A minibinder for a Streptomyces GAF domain

The site on this GAF domain-containing protein from Streptomyces poses an awkward chemical problem. Its helices, strands and loops mix long, flexible, positively charged side chains with nonpolar patches, so a binder has to cover the patches while accommodating the charges beside them.

The target sequence is: MFDATSGTHQLAHLRAQTPARLARVHELGLFSEPDAEFDRFASALARESGTEEAMAMVNFLGDRQYFAGLWVPPSARIDGAVTMSRVMSLEHGWCPEVVDRGKALPLYDVCLSPRFRTNEVANEFGIRTYMGAPLFDPQDPTLPIGTVCVIGKRPRPKDDGAEMLAFIKSRAEQAQFLLNRRVHELL

The starting binder, a 65-residue miniprotein, is: SIEEILDEVYFHLLEKGVNSDVHELIDKAKKGDADAVEKLIKEYRKYYPSNADKYYKLLMEELKK

Backbone model:
Amino acid sequence: MFDATSGTHQLAHLRAQTPARLARVHELGLFSEPDAEFDRFASALARESGTEEAMAMVNFLGDRQYFAGLWVPPSARIDGAVTMSRVMSLEHGWCPEVVDRGKALPLYDVCLSPRFRTNEVANEFGIRTYMGAPLFDPQDPTLPIGTVCVIGKRPRPKDDGAEMLAFIKSRAEQAQFLLNRRVHELL
Amino acid sequence: SIEEILDEVYFHLLEKGVNSDVHELIDKAKKGDADAVEKLIKEYRKYYPSNADKYYKLLMEELKK
């Protein structure tokens, strides 16, 4: 399948690291069930983001994406119910790019980006703004295993890039601390 | 390749929070707009001066073809 969203056909670095990432997220217990602490983190992340009607996730990547933390605003619910799946393929969204590069990515309006606007998340779900930052394996800081991210259906102002970058990097550091502490307690 | 150089410039600028006009400029540069290439490289040089000089030369040589 041709992947136009990353400008590469394969996300080769992400794919090469899949066995290591999958093993780690399974060991952490963050790949199959909601996590109450990360759900609370996602709620605060959305509230503080400056993104209108924000959705927020603490997302772990293996052979698919799993939202261990998730917050969805009332406006994104159908009859008061959250219908969003916590599972998503690696073909969707922009977090696979963040994990592949190991770098934060702020996009005030994804639809203006020739590289990112073709992703089905923009077209099918109407997502206009994205910011994400990587989370790393506590036992191997060179291995990105997930992200914290915020999305919205309205673009942010075009000069928000630096603010978005600073915010999401700061929150990724906080999520990383929680993740590191969890691993330390298991040892 | 030209595309790979432009993609690296694009990602590096995004990763520094340089966002406001970069999406339009990268689109124009990939279509061969020399002014867009010049503007992108001018901004890129603020963060990556050695790469900027190398990439400017390569990009402008390809635009002449």

All structures and binding effects described here are computed, and none has been measured.

The binder's first helix sets F11 against the target's E97, R101, R115 and F116, with D7 and E15 forming salt bridges to target R115 and R101. The following loop runs past target Y108, and the second helix covers target L112 to P114. Each candidate is built on the best design so far, the reference, and compared with it. Substituted residues are always the binder's.

The first candidate combines F11→Y and E15→D in the first helix with D27→K in the second. F11 and E15 share target R101, E15 also touches target K103, and D27 rests on target P114. For binding, the combination is predicted to be very harmful. No reliable binding mode emerges, and the blame cannot be divided among the substitutions.

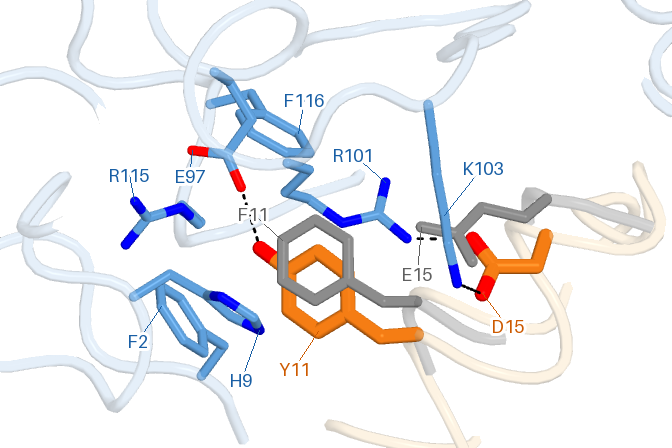
F11→Y and E15→D near target E97, R101, K103, R115 and F116, with old side chains gray, new ones orange and target residues blue. In every panel, a dashed line is a polar contact in that particular model; the text goes by what most predictions agree on, which may be fewer bonds.

Next comes F11→Y alone, adding a hydroxyl to the ring that lies among target E97, R101, R115 and F116. The modelled interface binds worse. The tyrosine keeps much of the packing and hydrogen-bonds to target E97 and R115, but these bonds may not repay the cost of stripping water from the polar groups.

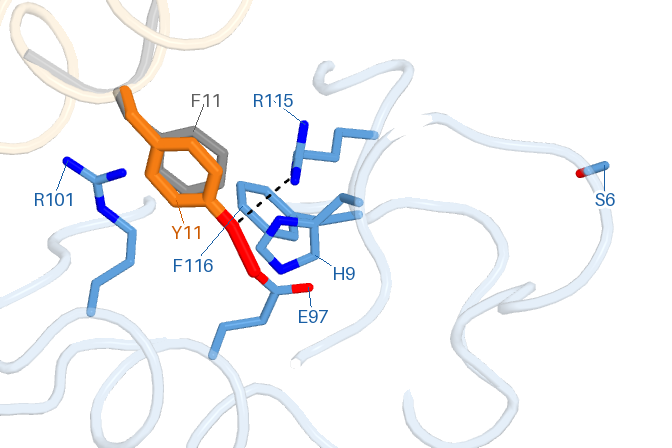
F11→Y among target E97, R101, R115 and F116.

F11→P replaces the same packed ring with proline. The predicted association is far weaker than in the reference, and the binder has no dependable placement. Proline offers little reach and lacks the backbone NH a helix needs, so both packing and helix probably suffer.

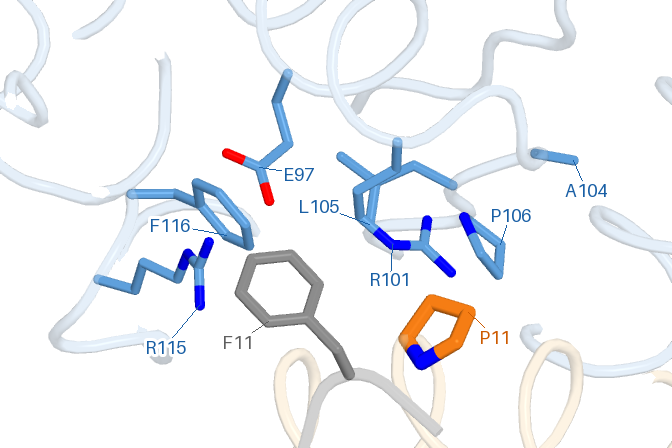
F11→P near target E97, R101, R115 and F116.

In the loop, S20 touches target K158 and hydrogen-bonds through its backbone to target Y108. With S20→G, the computed affinity rises. Glycine keeps the Y108 bond and makes a backbone-to-backbone hydrogen bond with K158, while binder L14 gains contact with target L107. Its conformational freedom probably lets the loop settle closer. This becomes the reference.

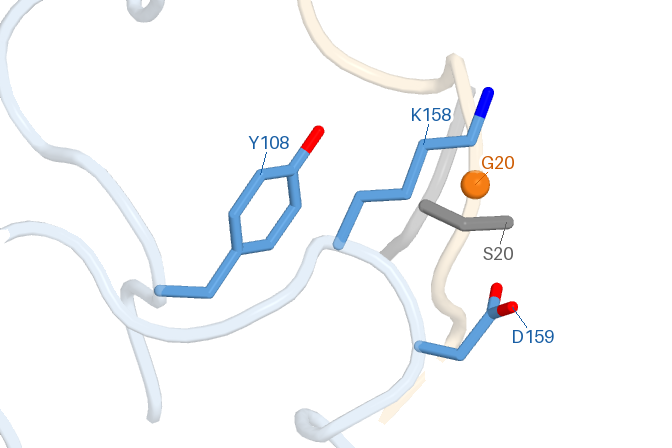
S20→G beside target Y108, K158 and D159.

D27→W puts a large ring on the second helix, where the aspartate now only grazes target P114 and R117. One would expect this candidate to bind more weakly. The tryptophan does pack against both residues, but a negative charge near the arginine may be worth more than the added surface.

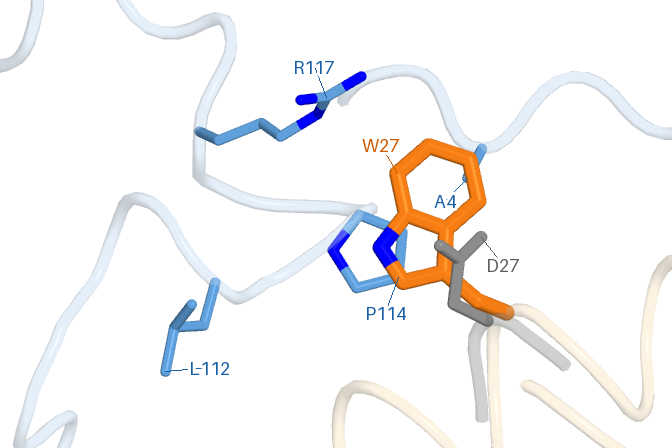
D27→W next to target P114 and R117.

E15→R reverses the charge of the residue that pairs with target R101 and touches K103. Binding drops sharply in the model, leaving no credible docking arrangement. The likely cause is repulsion, since an arginine here would face those same basic side chains.

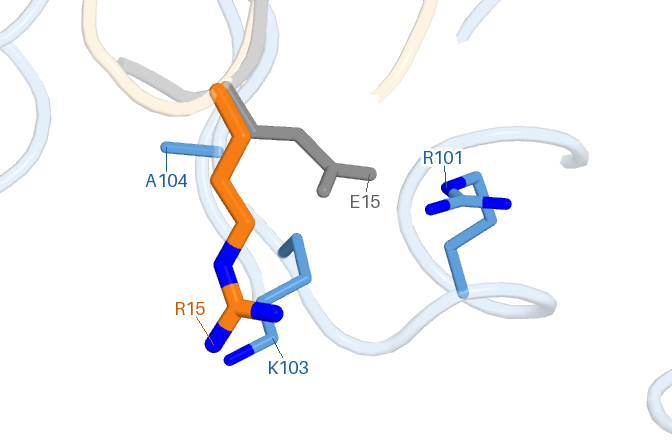
E15→R, overlaid on the earlier pose, near target R101, K103 and A104.

The next candidate carries D7→S, E15→Y and G17→D. In the reference, D7 touches target F2, E15 pairs with target R101, and the loop's G17 bonds backbone to backbone with target A162. The set is predicted to be severely detrimental, and the complex cannot be placed with confidence. Losing acids from the helix or crowding the loop could each contribute.

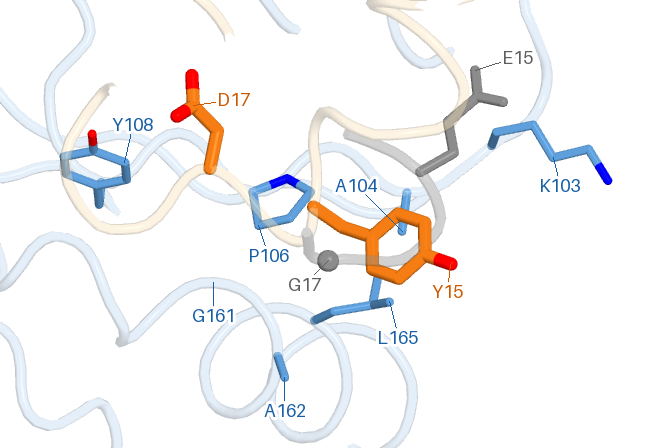
E15→Y and G17→D, overlaid on the earlier pose, near target K103, A104, G161 and A162.

E15→D by itself shortens the acid lying against target R101 and K103. The resulting interface is computed to bind better. Aspartate keeps the R101 salt bridge, and binder D27 gains one with target R117. A shorter side chain may hold its charge in place with less loss of freedom, or let the binder seat differently. Evidently this substitution was not enough on its own to sink the first candidate. It joins G20 in the reference.

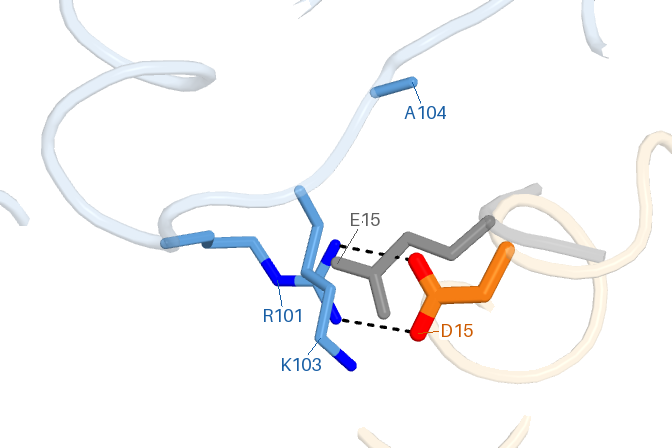
E15→D near target R101, K103 and A104.

F11→L, G17→S and G20→R then arrive together, altering the ring beside target R115 and F116 and the glycines whose backbones bond to target A162, Y108 and K158. The predicted association is much weaker, with no trustworthy pose. Side chains may disturb the closely fitted loop, though none of these substitutions is tested alone.

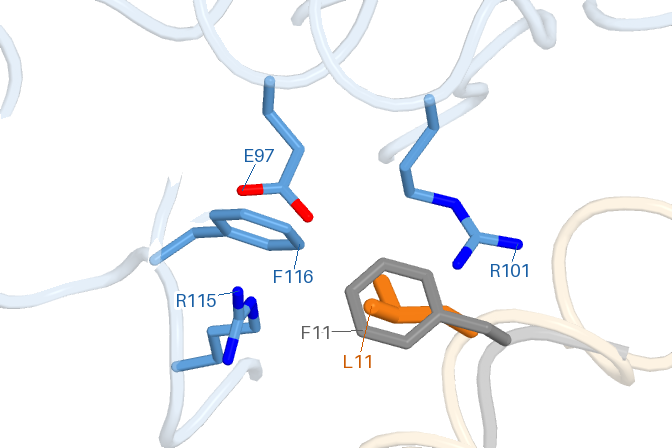
F11→L among target E97, R101, R115 and F116.

E24, on the second helix, only brushes target L112. With E24→W, the modelled affinity falls. The tryptophan makes no better contact, while binder N19 shifts from target D159 and G161 toward P106 and Y108. A large ring left mostly in solvent offers little, but the contacts do not clearly explain the loss.

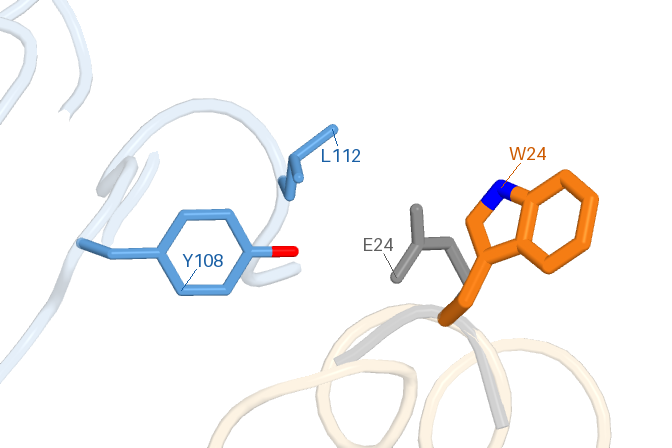
E24→W near target Y108 and L112.

D27→E lengthens the acid that touches target P114 and pairs with R117. This candidate is expected to bind about as tightly as the reference. Both interactions persist, suggesting that either acid can reach the arginine. The reference keeps D27.

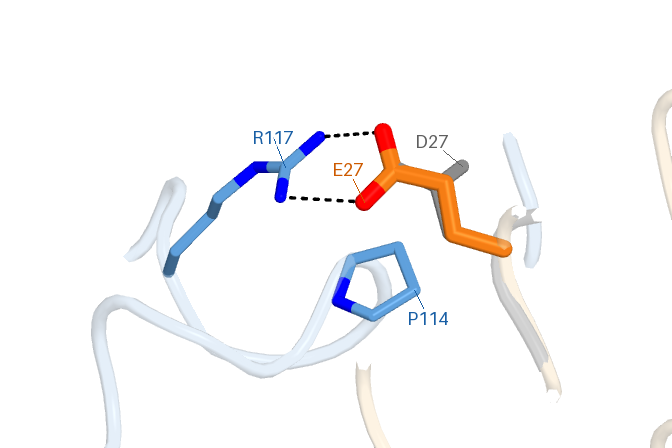
D27→E beside target P114 and R117.

E24→R reverses the charge at the position skimming target L112. Binding holds roughly steady in the model, and the reference stays. Arginine is just as peripheral, and binder N19 rearranges as it did with tryptophan, so that shift alone is unlikely to explain the tryptophan result.

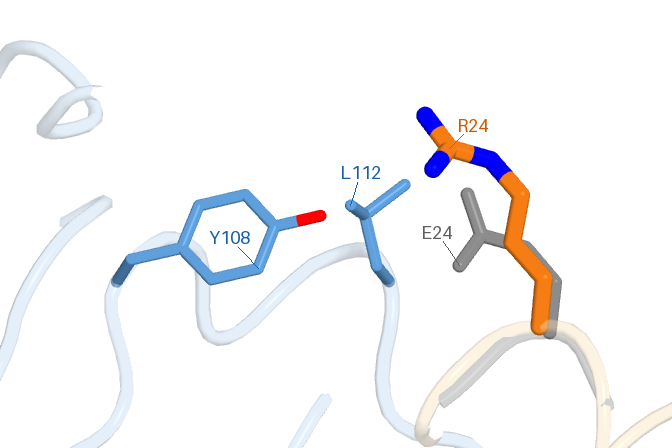
E24→R near target Y108 and L112.

The next candidate changes the first helix with E4→L, F11→L and H12→D. Neither E4 nor H12 has a lasting target contact, while F11 lies among target E97, R101, R115 and F116. Together they are predicted to benefit binding. The binder shifts, and D12 forms salt bridges with target R101 and K103. L11 keeps the packing except against E97, and L4 makes no steady contact.

Elsewhere, binder D7 pairs with target R115, and binder D15 gives up target R101 and bonds to the backbone of target A104. Binder L14 leaves target L105, and binder G17 loses its bond to target A162. The added acid is an attractive explanation, but its effect is not isolated. All three substitutions enter the reference.

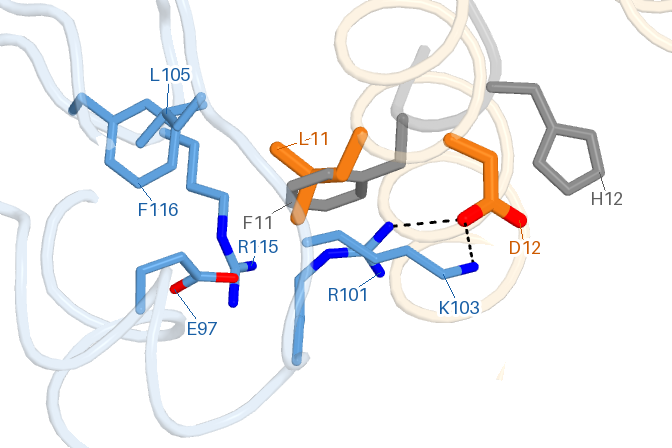
F11→L and H12→D near target E97, R101, K103, R115 and F116.

K31→T alters a second-helix lysine that has no persistent target contact. The computed association is far weaker than in the reference. Threonine makes no contact either, yet the binder moves, loosening D7's packing on target R115 and D15's hold on target K103 and A104. Threonine's branched side chain suits helices poorly, so the effect may travel through the fold, but that is conjecture.

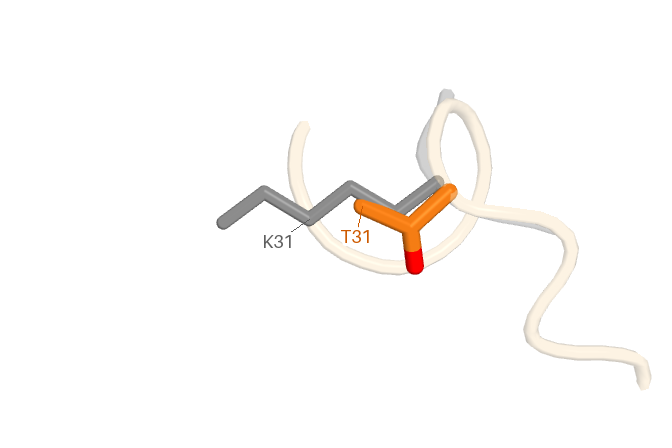
K31→T, with the earlier binder overlaid on the new pose and no target residue close enough to draw.

L4, early in the first helix, also lacks a steady partner. With L4→V, the predicted affinity is essentially unchanged. Valine likewise stays out of the interface, which probably explains the indifference, and L4 is retained.

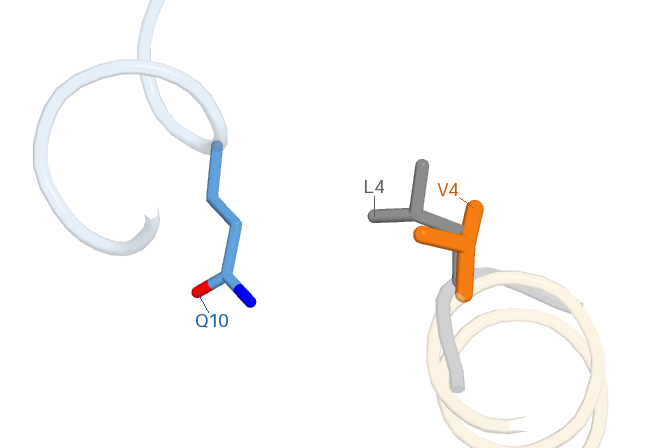
L4→V with target Q10.

E8→Y replaces a first-helix acid that just reaches target R101. One would expect this candidate to bind far more weakly, and no convincing complex is obtained. Removing a negative charge near the arginines, or adding bulk there, could be responsible.

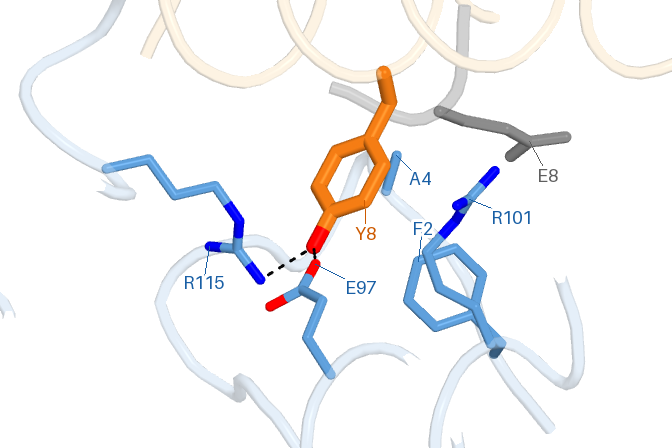
E8→Y near target E97, R101 and R115.

The best design overall therefore carries E4→L, F11→L, H12→D, E15→D and S20→G. It is predicted to bind far better than the starting binder, with a confidently modelled interface.

Its sequence is: SIELILDEVYLDLLDKGVNGDVHELIDKAKKGDADAVEKLIKEYRKYYPSNADKYYKLLMEELKK

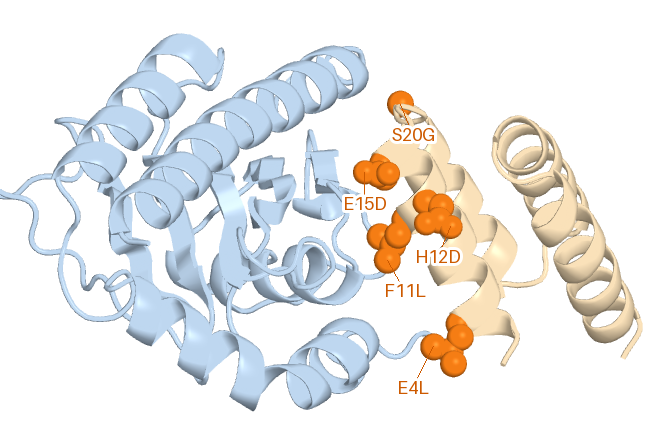
The final complex, with the target pale blue, the binder pale orange and side chains that differ from the start as orange spheres.

The predictions favor an acidic first helix around a nonpolar center. Binder D7 meets target R115, D12 meets target R101 and K103, and D15 lies against target K103 while bonding to A104 and K169. Position 11 wants a hydrocarbon side chain, phenylalanine or, in the final setting, leucine, against target R101, R115 and F116. Alongside it, binder Y10 bonds to target S113 and binder L14 packs on target P106.

In the loop, the models prefer glycine at 20, its backbone bonded to target Y108, with binder N19 holding the backbone of target P106. On the second helix, binder D21 pairs with target K158, binder H23 covers target Y108 and L112, and binder I26 covers target P114. Either acid serves at 27.

The predictions argue against arginine at 15, tyrosine at 8, tyrosine or proline at 11, and tryptophan at 24 or 27. They also favor keeping lysine over threonine at 31, even though that position makes no steady contact with the target.